Q: What surface of the target does this nanobody cover?

A: The target is gamma-glutamylcyclotransferase from a Verrucomicrobiota bacterium. The covered patch spans helices, strands and loops, mixing aromatic and aliphatic side chains with several arginines and a glutamate. Every structure and outcome here is computed, and none is measured.

Q: The target sequence is: MGAADQPLDGCWLACYGTLRRRSLYARTNHTATGRLQFWGYGLVCGRLRWQRAYPALVSEPGLVRVEIYRINDPAAFTWLDAYEGYIPGRPARSLFLRRLTPLHHPRLRVWVYHLNTALKLFGPPGDVPPMAEVREARRWISFG

The starting nanobody is: EVQLVESGGGLVQAGGSLRLSCVASGISSLSPHMAWYRQPPGNERDWVATIIGDSTDYADSVKGRFTVSRDNAKNTLYLQMNSLEPEDTATYYCWDGFNRIWGQGTLVTVSS

A model of the two together, with the target as the first chain:
């Protein structure tokens, strides 16, 4: 793949939880703003754990299916960072950390919100999702 | 159902003070991780202050003038705003990191 064929770093966002297009939050926020455009699906290395009612990506062996969005306006990050509790320049105070992350597939580098595992305030994330998230995850997985 | 309701906004002259309140309902206690954000007219929502347990942190533009605090007995988060400037004009929003919800906001207008 030549340089002219590679996607630009920083132009893509990957979503695995409440920012996905089928969740109420995603439909209310990024559809209304037009700042993110759904592009397709991908796989990111890691595993989903549950911080209470919310899925959280942690750096453990596995693959997580994500929705990939093109970032049409980087001002979208002001809203997204606030929603995820990421405070630029203050990682120790952030609930999630926004990191530029290479996807397992396709070969893109994407922004992804990772759980800040150093923040111990709520305890370790759990393995068992809430029932509502189980129904949503099953529906998402079944699209294959 | 968990709801956050902000109050205490209004019109104030530059140099003045206001105290904002954010009352949480539908829960027995405030989330350990809460914050204040503000959205100036025509602009994006900006971080103002965070409280995590007993630890606080502030945006550089408000440090020394604003103080975030909580009263767990009243399920209320506060933002004390002193030495207000016209640039502080915004709708102020309370955020609950545990429940990932926002209030509807309270408008603060600082006149010169």
């Amino acid at each position: 793949m030549g340089a002219a064929d590679q996607p630009l770093d920083g132009c893509w966002l990957a979503c695995y939880g409440t920012l996905r297009r089928r969740s109420l939050y995603a439909r209310t926020n990024h559809t209304a703003t037009g700042r993110l455009q759904f592009w397709g699906y991908g796989l990111v290395c890691g595993r989903l754990r549950w911080q209470r009612a919310y899925p959280a990506l942690v750096s453990e062996p596995g693959l997580v299916r994500v929705e990939i969005y093109r970032i049409n306006d980087p001002a979208a990050f002001t809203w997204l960072d606030a929603y995820e509790g990421y405070i630029p320049g203050r990682p120790a105070r952030s609930l999630f950390l926004r990191r530029l992350t290479p996807l397992h597939h396709p070969r893109l580098r994407v922004w992804v919100y990772h759980l800040n595992t150093a923040l111990k305030l709520f305890g370790p994330p759990g393995d068992v999702p809430p029932m509502a998230e189980v129904r949503e995850a099953r529906r998402w997985i079944s699209f294959g | 159902e968990v709801q956050l309701v902000e109050s205490g906004g209004g019109l104030v002259q530059a140099g003045g003070s206001l105290r904002l309140s954010c009352v949480a309902s539908g829960i027995s206690s405030l989330s350990p991780h809460m914050a204040w954000y503000r959205q100036p007219p025509g602009n994006e929502r900006d971080w103002v202050a965070t409280i995590i347990g007993d630890s606080t942190d502030y945006a550089d533009s408000v440090k020394g003038r604003f103080t975030v605090s909580r009263d767990n007995a009243k399920n209320t988060l506060y933002l004390q705003m002193n030495s207000l400037e016209p640039e502080d004009t915004a709708t102020y929003y309370c955020w609950d990191g545990f429940n990932r919800i926002w209030g509807q906001g309270t408008l603060v207008t600082v006149s010169s």

Numbering runs sequentially along each chain, with no antibody scheme, and all replacements are in the binder. Where does G53P belong: stronger binder, weaker binder or no change?

A: No change is predicted, so the starting design remains the incumbent, the best so far. In CDR2, Gly53 only grazes target Leu121. Proline rests against it, but binder Pro32 loses its own contact with that leucine, which may offset the benefit.

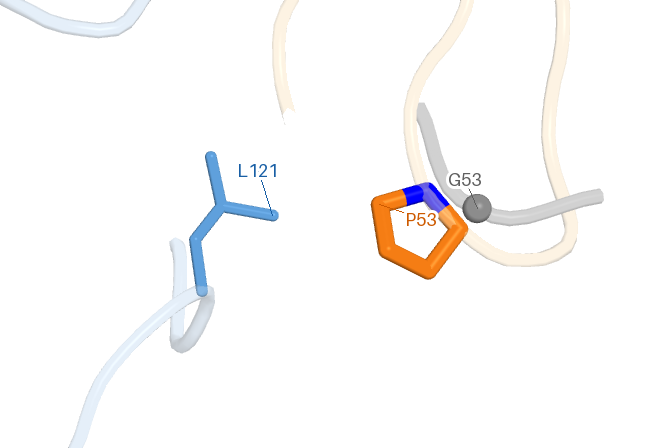
G53P beside target Leu121, with the old side chain gray, the new one orange and the target blue. Here and below, any dashes link polar atoms that lie close in one sampled model; only those that persist from model to model count as bonds in the text.

Q: Should R100Y be avoided?

A: Yes, predicted binding drops sharply. In CDR3, Arg100 lies against target Tyr54, hydrogen-bonds to the Tyr83 backbone and forms a salt bridge with Glu84. The variant has no reliable pose, but tyrosine cannot supply that positive charge, a likely cause.

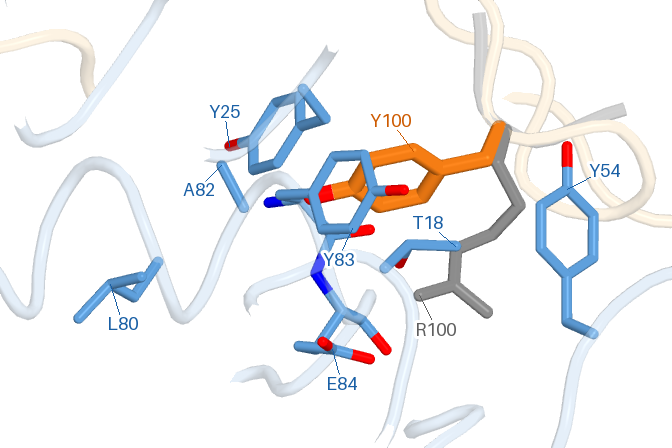
R100Y laid onto the earlier pose, near target Tyr54, Tyr83 and Glu84.

Q: Does T56S/R100Y make the nanobody bind better?

A: No, it is predicted to bind worse. Binder Thr56 only brushes target Arg93, while tyrosine again removes the charge facing Glu84. With the binding mode uncertain, contacts cannot explain why the drop is milder than for R100Y alone.

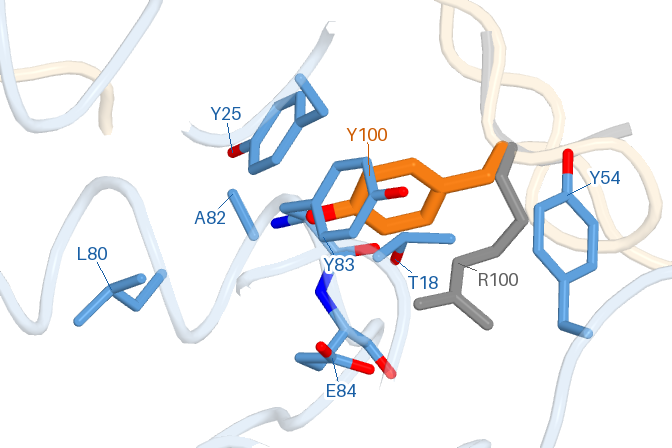
R100Y from this variant, overlaid on the earlier pose near target Tyr54, Tyr83 and Glu84.

Q: A quick check on I52M/R100S: gain, loss or wash?

A: A predicted loss, with no dependable placement. In CDR2, Ile52 sits against target Arg93 and Leu121. Methionine is more flexible, and serine at 100 is short and uncharged, so either replacement could contribute.

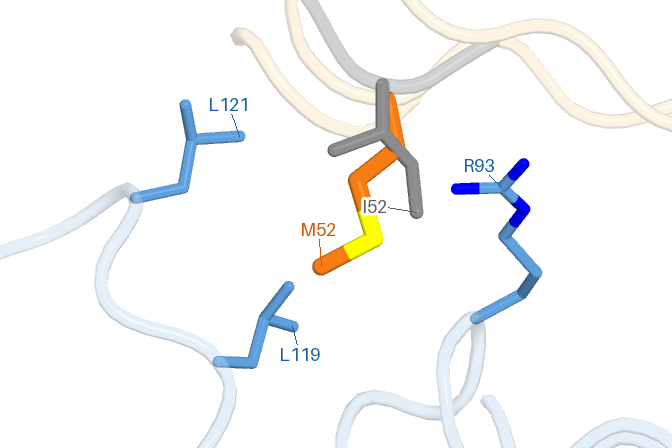
I52M laid onto the earlier pose, near target Arg93, Leu119 and Leu121.

Q: Does I52R/N99Q improve binding, or is it a liability?

A: It is a predicted liability. Arginine would bring positive charge close to target Arg93, whereas binder Asn99 has only a glancing contact with target Arg52 to lose. Repulsion is plausible, but the pose is uncertain and neither replacement is isolated.

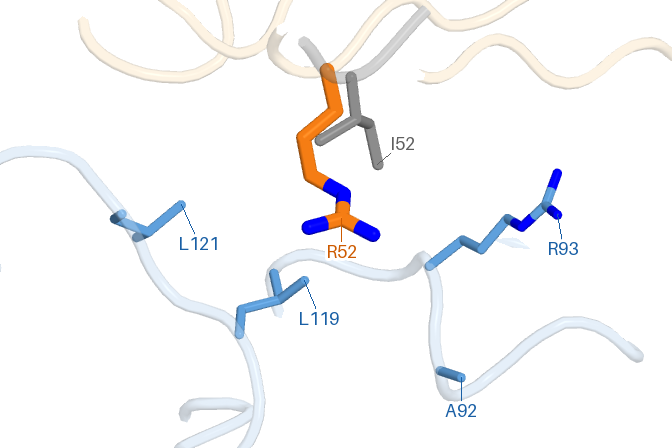
I52R with target Ala92, Arg93, Leu119 and Leu121.

Q: Does R100L give a stronger binder, a weaker one or no change?

A: A weaker one in the prediction, again without a trustworthy pose. Leucine offers nonpolar bulk for target Tyr54 but cannot pair with Glu84, suggesting that packing alone is insufficient here.

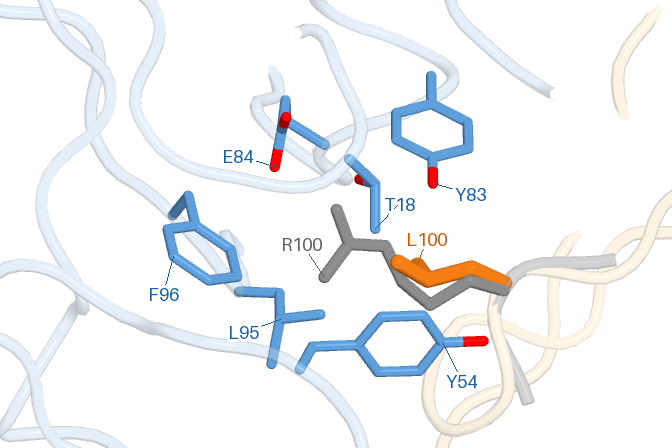
R100L overlaid on the earlier pose, near target Tyr54, Glu84 and Phe96.

Q: Should Y58E/F98M be avoided?

A: No, it boosts predicted binding and becomes the incumbent. Binder Glu58 keeps the backbone hydrogen bond to target Arg90, and binder Met98 touches target Arg52 and Phe122 as phenylalanine does. Binder Arg100 switches its hydrogen bond from target Tyr83 to Thr18. Negative charge near Arg90 may help, as may methionine's adaptable shape, but their effects cannot be separated.

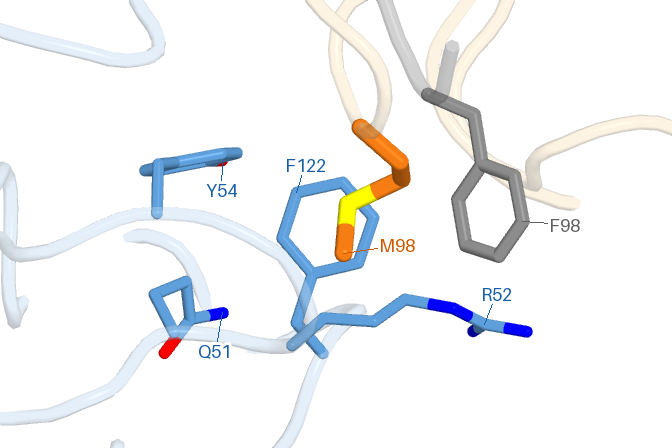
F98M with target Gln51, Arg52, Tyr54 and Phe122.

Q: Does adding D57S/I101P make it bind better?

A: No, it is predicted to bind far worse, with no convincing pose. Binder Asp57 forms salt bridges with target Arg90 and Arg93, which serine cannot replace. Binder Ile101 has no steady target contact, though proline there could distort CDR3. Either might be responsible.

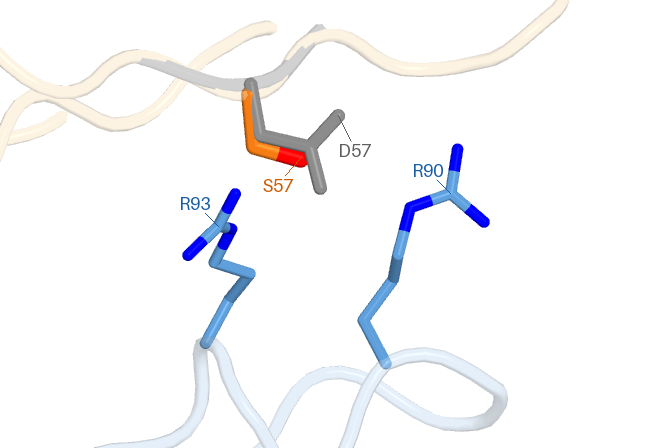
D57S laid onto the earlier pose, beside target Arg90 and Arg93.

Q: Is H33P a gain, a loss or a wash?

A: A computed loss. In CDR1, proline keeps histidine's contacts with target Leu95 and Phe122 and adds Leu121. However, binder Pro32 lets go of Leu121, and binder Arg100 loses its bond to target Thr18. These losses may outweigh the additions, which include a backbone hydrogen bond from binder Asn99 to target Tyr54.

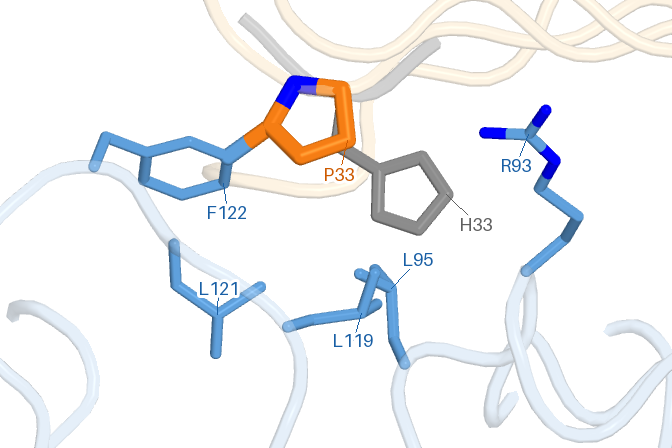
H33P with target Leu95, Leu119, Leu121 and Phe122.

Q: Is I52V an improvement or a liability?

A: Neither; it is predicted to be neutral, and the incumbent stays. The shorter valine retains target Leu121 but gives up Arg93 and Leu119, so those contacts seem to contribute little.

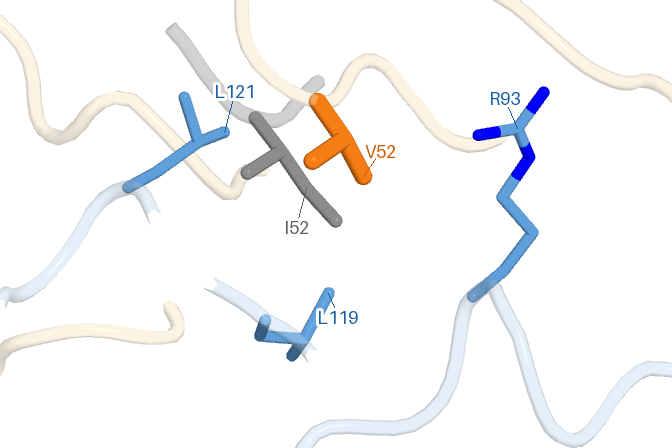
I52V with target Arg93, Leu119 and Leu121.

Q: On this incumbent, where does R100Y fall: stronger, weaker or unchanged?

A: Much weaker, by prediction. Here binder Arg100 hydrogen-bonds to target Thr18, nestles among Tyr54, Tyr83 and Phe96, and pairs with Glu84. The variant cannot be placed confidently. Despite the aromatic surroundings, a ring seems a poor substitute for a flexible, positive side chain.

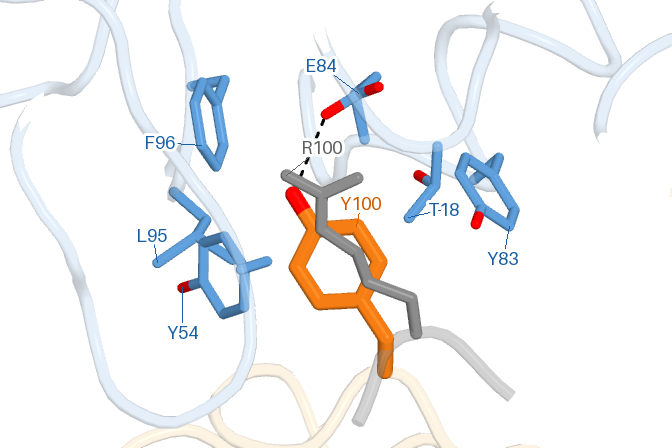
R100Y among target Thr18, Tyr54, Tyr83, Glu84 and Phe96.

Q: Should S55G/R100Q be avoided?

A: Yes, modelled binding drops. Binder position 55 skims target Arg93 before and after. Binder Gln100 touches target Thr18 and Tyr54 but lacks the Glu84 salt bridge. The pose shifts, also separating binder Glu44 from target Arg35. Lost charge fits the earlier results, though glycine could also loosen CDR2.

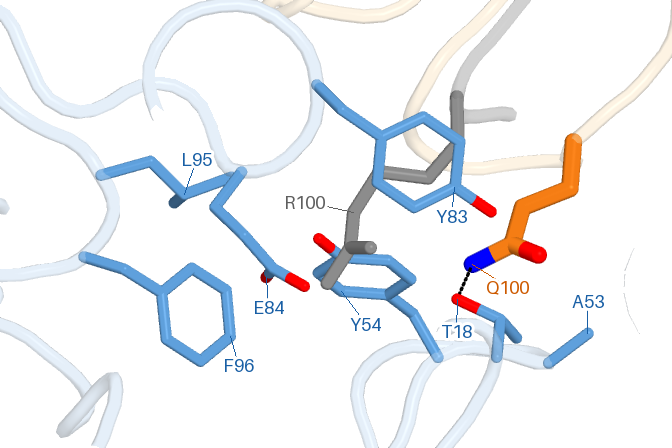
R100Q with target Thr18, Tyr54 and Glu84.

Q: Does R100K make the nanobody bind better?

A: Yes, predicted binding goes up, making this the incumbent. Lysine keeps the salt bridge to target Glu84 and the packing against Tyr54 and Tyr83, while dropping Thr18 and Phe96. Binder Gly97 gains a backbone hydrogen bond to target Tyr54. A slimmer positive side chain may let CDR3 settle better.

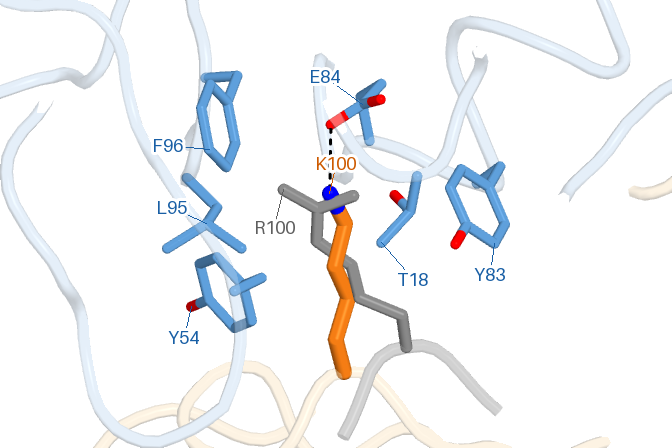
R100K among target Tyr54, Tyr83 and Glu84.

Q: A quick check on E58H/N99L: gain, loss or wash?

A: A predicted loss. Binder position 58 loses its backbone hydrogen bond to target Arg90, and position 99 its faint contacts with target Arg52, Ala53 and Tyr54. The pose shifts, and neither new residue engages steadily. Removing an acid near Arg90 may matter, but the blame cannot be assigned.

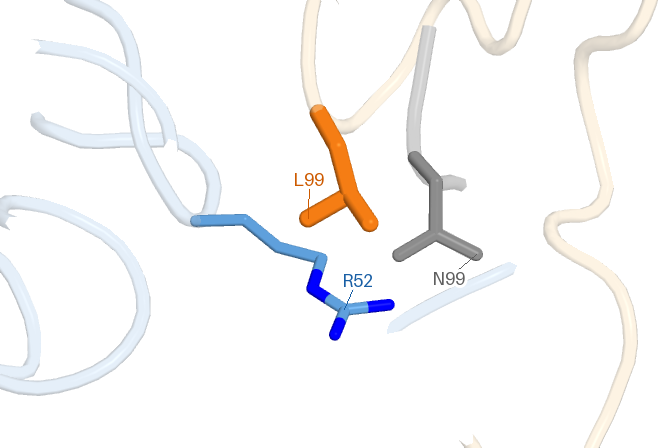
N99L with target Arg52.

Q: Does I52F improve binding, or is it a liability?

A: It is a liability in the prediction. Isoleucine here contacts target Arg93, and phenylalanine additionally reaches Leu119 and Leu121. Yet binder Ser55 loses its hydrogen bond to Arg93. The ring may crowd that polar interaction, so more contact need not mean a better fit.

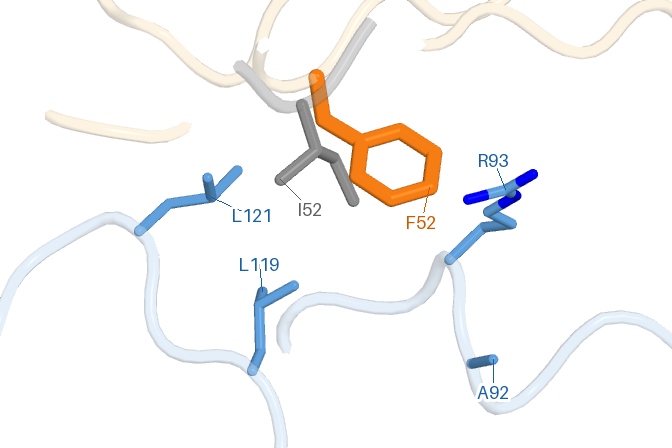
I52F with target Ala92, Arg93, Leu119 and Leu121.

Q: How does P32Y/H33P sort: stronger, weaker or no change?

A: Stronger, as predicted, and it becomes the incumbent. Binder Pro32 has no steady contact beforehand, whereas Tyr32 lies against target Leu121 and hydrogen-bonds to the Phe122 backbone. Binder Pro33 gives up histidine's bond to the target Arg93 backbone, keeps Leu95 and adds Leu119. Binder Ser31 also gains contacts with target Leu121 and Phe122. H33P alone hurts an earlier incumbent, so tyrosine may drive the gain or the pair may cooperate; no variant isolates P32Y.

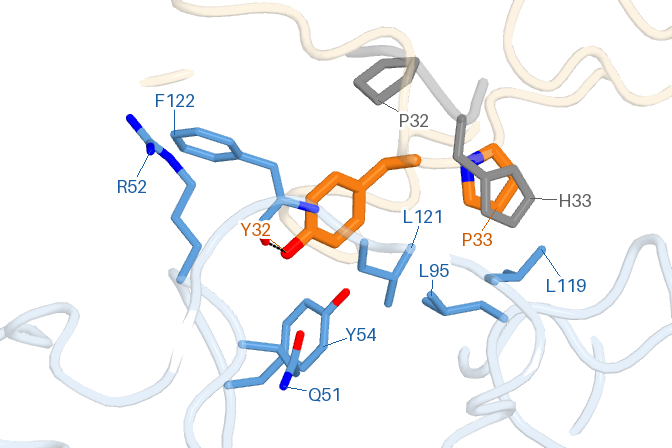
P32Y/H33P with target Leu95, Leu119, Leu121 and Phe122.

Q: Which design is best overall?

A: The one carrying P32Y/H33P/Y58E/F98M/R100K, which is predicted to bind far better than the start, with a confidently modelled interface. Its sequence is: EVQLVESGGGLVQAGGSLRLSCVASGISSLSYPMAWYRQPPGNERDWVATIIGDSTDEADSVKGRFTVSRDNAKNTLYLQMNSLEPEDTATYYCWDGMNKIWGQGTLVTVSS

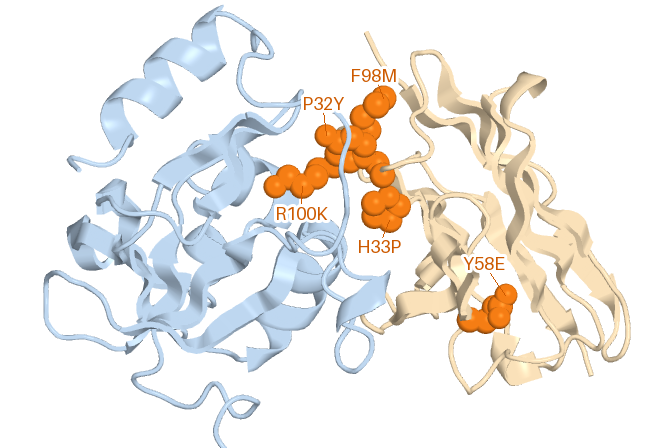
The final complex, with the target pale blue, the binder pale orange and the changed side chains as orange spheres.

Q: What does this target want from a binder?

A: The predictions favor a positive side chain at binder position 100, lysine over arginine, to meet target Glu84 beside Tyr54 and Tyr83. They favor an acidic patch facing target Arg90 and Arg93, with salt bridges from binder Asp57 and Asp60 and hydrogen bonds from Ser55 and the Glu58 backbone. Glu58 is supported only together with binder Met98, which rests on target Arg52.

They also favor binder Tyr32 and Pro33 as a pair against the target's nonpolar Leu95, Leu119, Leu121 and Phe122, and a modest branched side chain, isoleucine or valine, at binder position 52. The framework's Tyr37, Trp47 and Trp102 supply aromatic packing and its Glu44 pairs with target Arg35, though no variant tests these.

The predictions disfavor uncharged residues at 100, phenylalanine at 52 and H33P on its own. With less certainty, because the evidence comes from paired replacements, they also disfavor arginine at 52 and removing the acids at 57 or 58.